A minibinder against a Bacteroidota thioesterase

The target was a thioesterase from an unclassified Bacteroidota organism: MNRKITLDLFNHSIPVQIRFNDLDLMGHVNNTEYINYFGVGRLHYFNLVFENIIDWKNYGVVLVNTCVDYIKPIYLNDTITVFSRTSRIGTKSFEMEQGIFNQKNELNSINKSVIVCYDFFKNISIETPQVWKEKLQKFERNSL

The starting binder was a minibinder of 82 residues: SDDPWVGARLEQTLFLDPARKRAELRARLTTPAGTRDATLAFEYDDDGEVARVLRAEGLQPFAARAVRSPHDPFHFELEPAS

Co-folded model of the target and the binder:
């Protein structure tokens, strides 16, 4: 069950452009596009929070679980914003919550995800590096 | 409008076997009309693209694709056929 997601939970957001090609035949944004919108938000979140501290050539993340709830359709004339936050830091992973809200601050969709810290040179999961934890905790105002 | 995805939940889980360059995606789509499960097992190449489908089970075939990102070069998701 989803807990209530509200705008005040988030310190990060980014507007996302809806394109004509995103629509299905019913005039709604195709449900596969929601995943892409969440991805744009997550990319911007990582860039903002981690800046240049991670050697992304050798280290990164693997998205191992996602759960998307489709709540309210998105239409071409909507203006949507993706909100992203880290909700939990685990030993080798962290969890994210994201929401898509429209121009009326109505919730269109929720994404919850589990993200594993990874060493791509050794091809293994790793413990969440301390410096990564510190950046996440600082950005989320130590609510973790 | 009667969008059949209102109230839907799509959960996906990725299992990686990097030593064999294999992955398995499992998806569960829950809608008011019911629950559908899908599994796609595949080999991926050095660019992180799906190279060969090993097994597909469930609803209609889904396509797994790499979603390239500076942070996550092995992001795979199932996309329902559009």
């Amino acid at each position: 069950m989803n807990r209530k997601i509200t705008l005040d939970l988030f310190n990060h957001s980014i507007p996302v452009q809806i394109r004509f090609n995103d629509l299905d035949l019913m005039g709604h944004v195709n449900n596969t596009e929601y995943i892409n919108y969440f991805g744009v938000g997550r990319l911007h979140y990582f860039n903002l929070v981690f800046e240049n501290i991670i050697d992304w050539k050798n280290y990164g993340v693997v998205l191992v679980n996602t759960c998307v709830d489709y709540i309210k359709p998105i239409y071409l004339n909507d203006t949507i914003t993706v909100f992203s936050r880290t909700s939990r830091i685990g030993t080798k992973s962290f969890e994210m919550e994201q929401g898509i809200f429209n121009q009326k601050n109505e919730l269109n969709s929720i994404n919850k995800s589990v993200i594993v810290c990874y060493d791509f040179f050794k091809n293994i999961s790793i413990e969440t590096p301390q410096v990564w934890k510190e950046k996440l905790q600082k950005f989320e105002r130590n609510s973790l | 409008s009667d969008d059949p995805w209102v109230g839907a939940r799509l959960e996906q889980t990725l299992f990686l076997d990097p030593a064999r360059k294999r992955a398995e995606l499992r998806a569960r789509l829950t809608t008011p009309a019911g629950t559908r499960d899908a599994t796609l097992a595949f080999e991926y190449d050095d660019d992180g693209e799906v190279a060969r489908v090993l097994r597909a089970e469930g609803l209609q075939p889904f396509a797994a694709r790499a979603v390239r990102s500076p942070h996550d070069p092995f992001h795979f998701e199932l996309e329902p056929a559009s």

The site comprised a target strand, V61 to Y70, with neighbouring helices and loops. The binder's first strand, G7 to L16, lay alongside it and formed backbone hydrogen bonds to target V64, T66, V68 and Y70. The binder's N-terminal loop met target H28 and P73, its P70 to H75 loop covered a largely nonpolar patch including target F46, W56 and V61, and its C-terminal segment rested on target T32 and I35.

All structures and outcomes described here were computed, and none was tested experimentally. Each design was made from, and compared with, the best one so far, called the reference.

P18A/E77F gave higher predicted affinity than the starting binder and became the reference. Binder A18 kept the proline's contact with target N123 and added Y118. F77 lay against target I35 as the glutamate had, and an aromatic ring plausibly suited that aliphatic neighbour better than a carboxylate. Binder F74 also gained a backbone hydrogen bond to target L63. Either mutation could have been responsible.

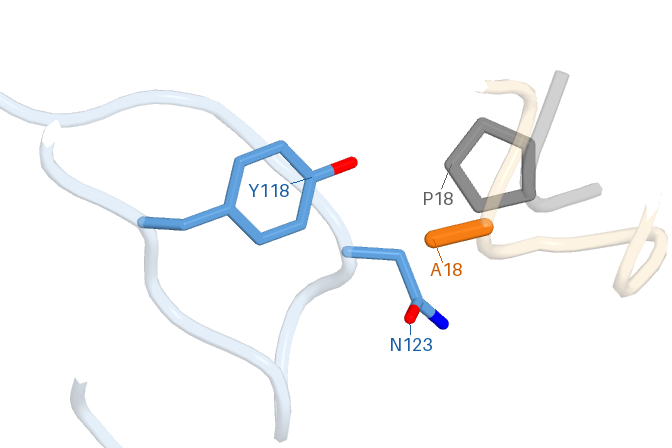
P18A beside target Y118 and N123, with the old side chain gray, the new one orange and target residues blue. The close-ups each come from a single predicted structure, whose polar contacts are dashed; only those that persist from model to model count as bonds in the text.

With S1L/L10A, predicted affinity was lower, and neither mutation was kept. Binder residue 1 only grazed the target in either form, and A10 retained the backbone bond to target V68. The bond from binder F74 to target L63 disappeared, but contacts at the mutated positions offered little explanation.

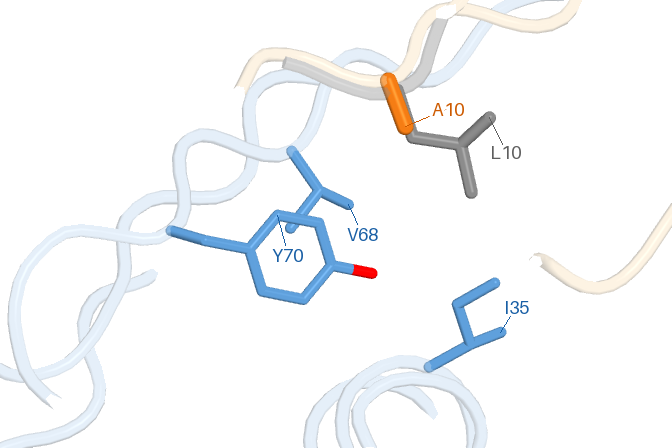
L10A with target I35, V68 and Y70.

V6I/P80N had higher predicted affinity and became the reference, now carrying four mutations. In the N-terminal loop, valine had touched only target P73, whereas isoleucine, one carbon larger, spanned Y70, I71, K72 and P73. Near the other terminus, N80 kept the backbone hydrogen bond to target T32 and used its amide to bond with N31 and T32. Both ends gained contacts, so the credit could not be assigned.

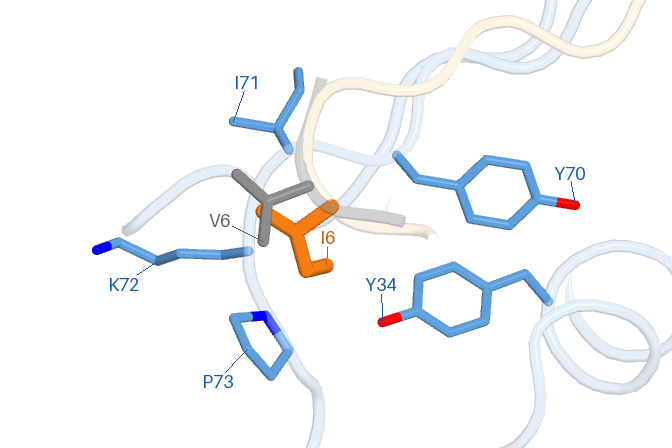
V6I with target Y34 and Y70 to P73.

Predicted affinity was far lower for I6A/E79V, which was discarded. Alanine's methyl group scarcely reached target Y70, and V79, on the binder's sixth strand, lost the glutamate's contact with target T32. The binder shifted on the target, perhaps because both ends lost support together.

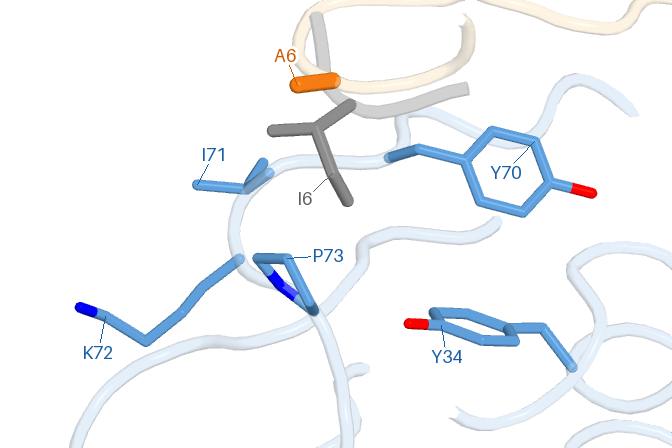
I6A with target Y34 and Y70 to P73.

A8S/P61S lowered predicted affinity, leaving the reference in place. S8 preserved the backbone bond to target Y70, and binder loop position 61 had no lasting contact before or after. Hydrogen bonds from binder W5 to target N31 and from the N80 side chain to target T32 were lost, for no evident local reason.

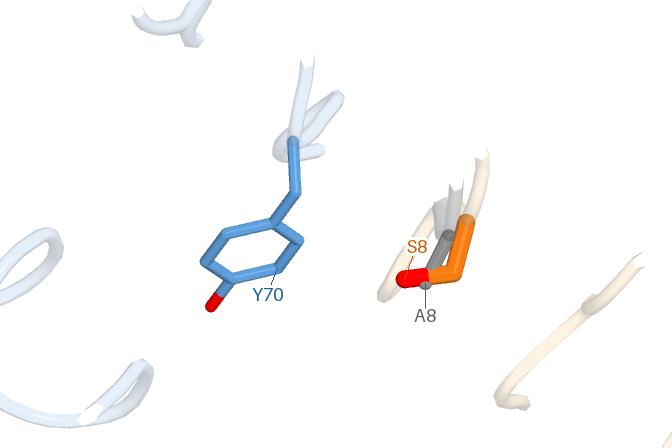
A8S beside target Y70.

S1E/F74P was set aside with lower predicted affinity. Binder residue 1 remained peripheral. F74 had rested against target V62 and F120 while bonding through its backbone to L63, but proline made no stable contact. Proline has neither an aromatic ring nor a backbone NH, which probably made it a poor substitute in this loop.

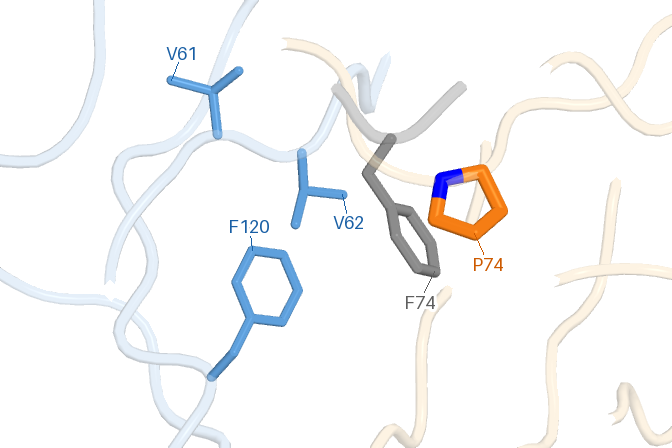
F74P with target V61, V62 and F120.

For P4L/H71Y, predicted affinity was lower and the reference stood. Binder H71 had lain against target N36, G39 and V40. The larger tyrosine instead met target L43, F46 and W56 and hydrogen-bonded to N47. Binder L4 reached target H28, while its neighbour D3 lost a hydrogen bond to that histidine. The new contacts apparently did not repay those displaced.

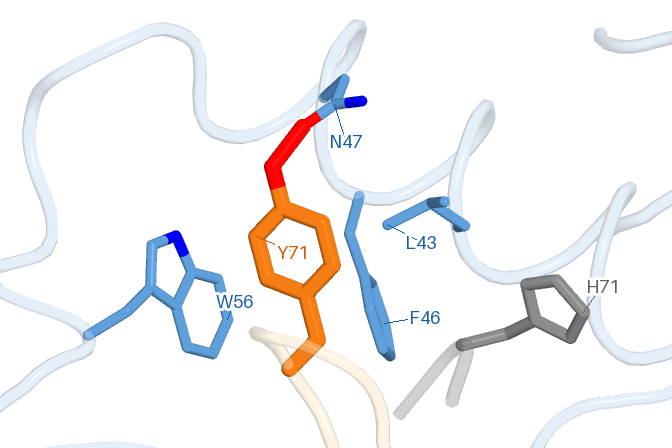
H71Y with target L43, F46, N47 and W56, the old binder overlaid on the new pose.

I6Y/F77V yielded lower predicted affinity and was dropped. Despite its size, Y6 covered only target K72 and P73, giving up Y70 and I71. The smaller V77 retained target I35 but no longer reached T32. Both replacements offered hydrophobic surface, suggesting that shape mattered at one or both positions.

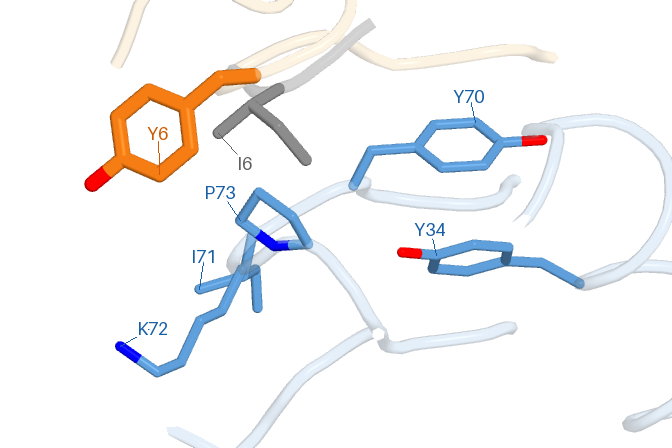
I6Y with target Y34 and Y70 to P73.

Predicted affinity was lower with I6L/T13L, and the pair was not retained. Leucine, an isomer of isoleucine that branches farther from the backbone, kept only target P73 from position 6. On the first strand, L13 touched target N65 but could not replace threonine's hydrogen bond to it. Either loss might have contributed.

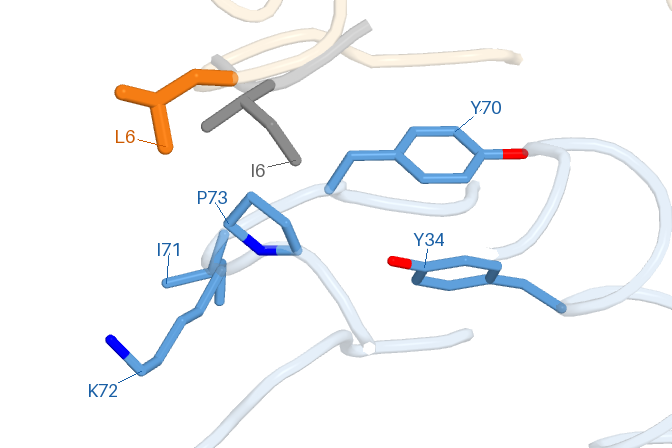
I6L with target Y34 and Y70 to P73.

G7L/N80Q came out lower in predicted affinity and was not adopted. L7 kept glycine's backbone bond to target Y70 and added packing against Y70, I71 and P73, but nearby binder D3 lost its hydrogen bond to target H28. Q80 held only the backbone bond to target T32, its longer side chain making neither of asparagine's bonds. Leucine may have crowded the N-terminal loop, although its effect was not isolated.

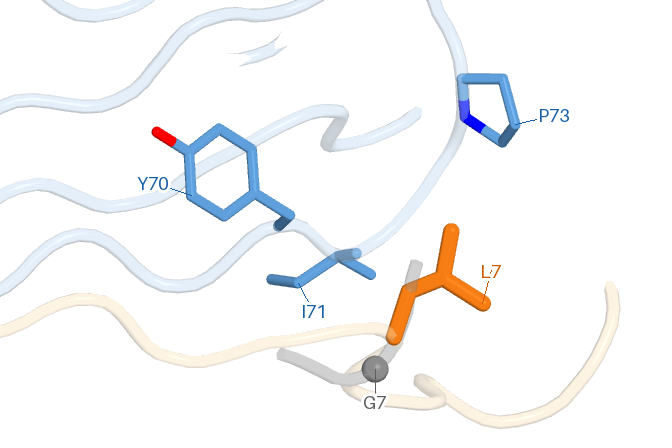
G7L with target Y70, I71 and P73.

L10A/F74R was rejected with much lower predicted affinity. A10 again maintained strand pairing. R74 still lay against target V62 and F120 but lacked the backbone bond to L63, and binder P73 lost contact with target F46. The fall exceeded that of the earlier L10A design, suggesting that charge was unwelcome on this nonpolar patch, though the references and partner mutations differed.

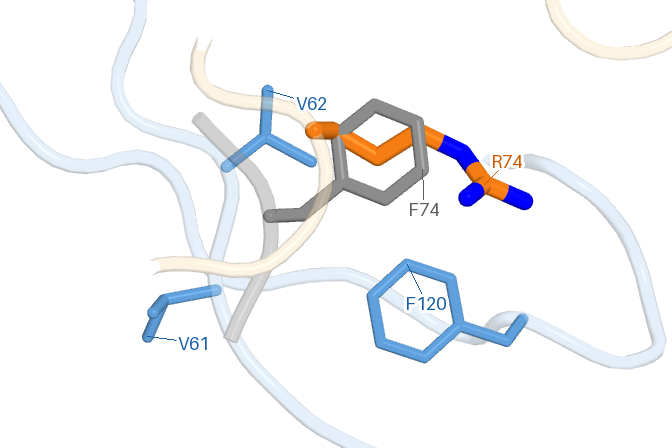
F74R with target V61, V62 and F120.

D2M/N80S left predicted affinity about the same, and the reference was retained. Binder residue 2 merely brushed target M26 in both forms. S80 kept the backbone bond to target T32 without asparagine's side-chain bonds to N31 and T32. Those bonds therefore seemed dispensable, unless methionine compensated in some unseen way.

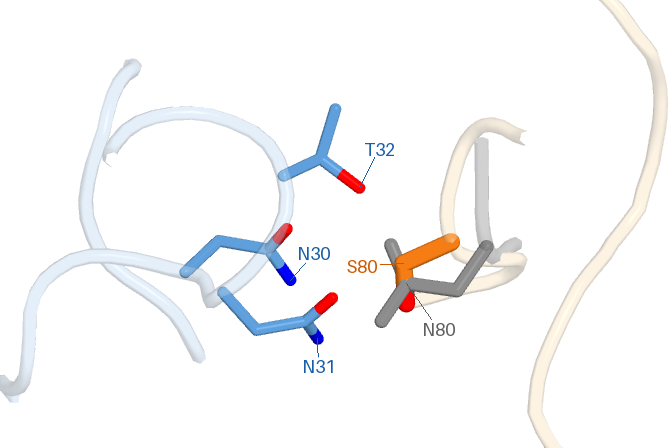
N80S with target N30, N31 and T32.

With G7L/P73L, predicted affinity was far lower and both mutations were abandoned. Binder P73 had nestled against target F46, W56 and V61, whereas leucine found no steady partner. The binder moved, and this time L7 hardly touched target Y70. Since G7L had appeared in a less damaging pair, loss of the rigid proline ring was the likelier cause.

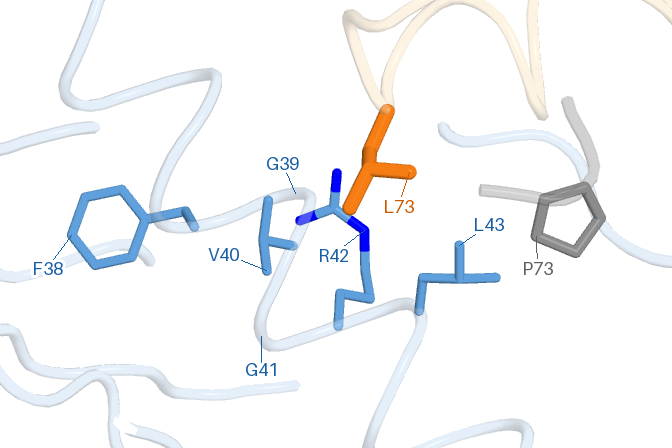
Binder P73L with target F38 to L43, the old binder overlaid on the new pose.

E11M/A18L had lower predicted affinity and was not carried forward. On the first strand, M11 still touched target C67 but lost glutamate's hydrogen bond to N65. L18 added target F120 to alanine's contacts with Y118 and N123. That extra packing apparently could not offset the polar loss and the loosening of the binder's N-terminal loop.

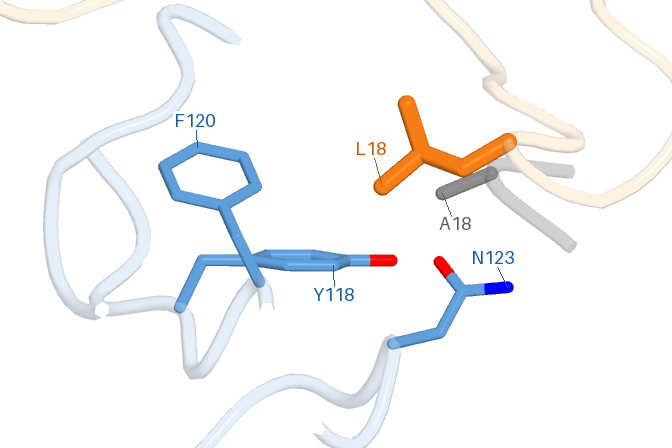
A18L with target Y118, F120 and N123.

Lower predicted affinity followed A8R/L14K, so the reference was unchanged. Both strand positions kept their backbone bonds, to target Y70 and V64 respectively, but lysine lost leucine's packing against V64. A flexible, charged side chain was presumably a poorer neighbour for that valine, though R8 may also have carried a cost.

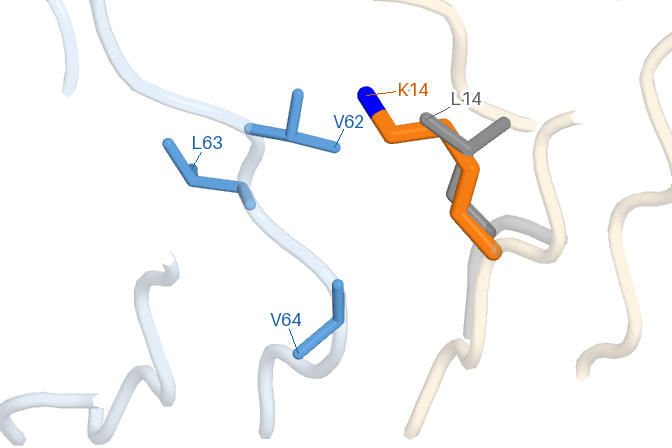
L14K with target V62, L63 and V64.

A19I/N80R gave far lower predicted affinity and was discarded. Binder A19 had only skimmed target N123, and isoleucine made no persistent contact. R80 lost all of asparagine's bonds to target N31 and T32, including the backbone bond that proline, glutamine and serine had each made. Arginine's length or charge may have kept this end from settling.

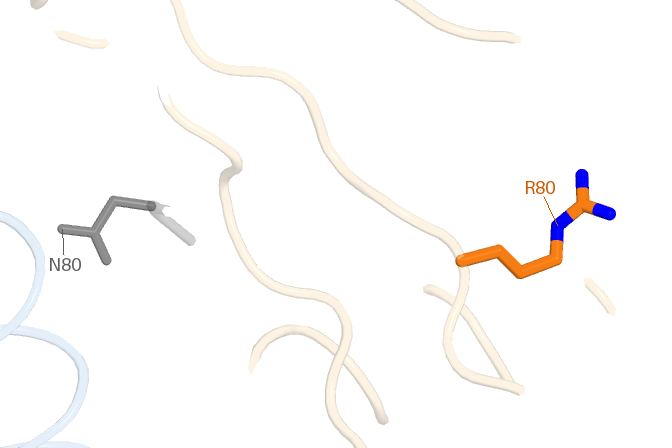
N80R, with the old binder overlaid on the new pose and no target residue near enough to draw.

For L78N/E79K, predicted affinity was much lower, and the reference held. On the sixth strand, N78 lost leucine's faint contact with target T32. K79, reversing the charge, also left T32 and only grazed target W56. The binder changed position and its D3 parted from target H28, suggesting a disturbance well beyond the mutated strand.

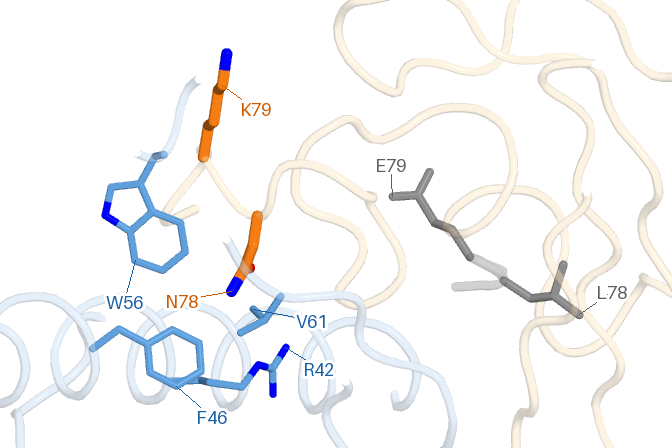
L78N/E79K with target R42, F46, W56 and V61, the old binder overlaid on the new pose.

The best design overall, with higher predicted affinity than the start, carried V6I/P18A/E77F/P80N: SDDPWIGARLEQTLFLDAARKRAELRARLTTPAGTRDATLAFEYDDDGEVARVLRAEGLQPFAARAVRSPHDPFHFFLENAS

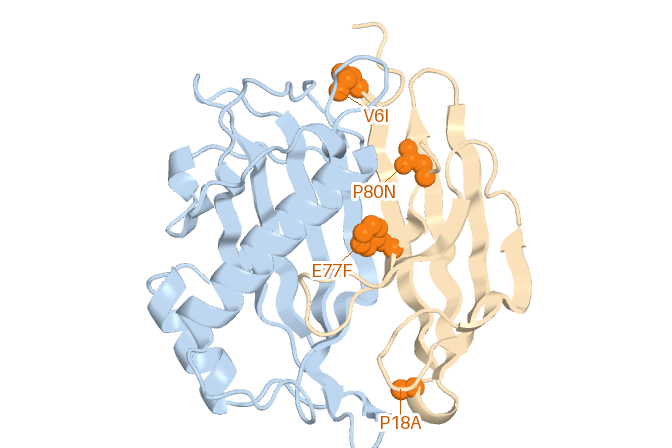
The final complex, with the target pale blue, the binder pale orange and side chains that differ from the start as orange spheres.

The predictions favored a binder whose first strand paired with target V64 to Y70, with hydrogen-bonding side chains at binder 11 and 13 for target N65 and leucine at 14 against target V64. In the binder's loops, they favored isoleucine at 6 beside glycine at 7, a small alanine at 18, histidine at 71, and proline and phenylalanine at 73 and 74 over the nonpolar patch. Near target T32 and I35, they favored binder F77, E79 and a compact residue at 80, asparagine or serine, that preserved the backbone bond.

Because mutations came in pairs, these individual preferences remained inferences. The predictions disfavored designs that reshaped the side chain at binder 6, replaced its P73 or F74, or introduced positive charge at 14, 74, 79 or 80. They also disfavored added bulk that gained local contacts while established ones were lost.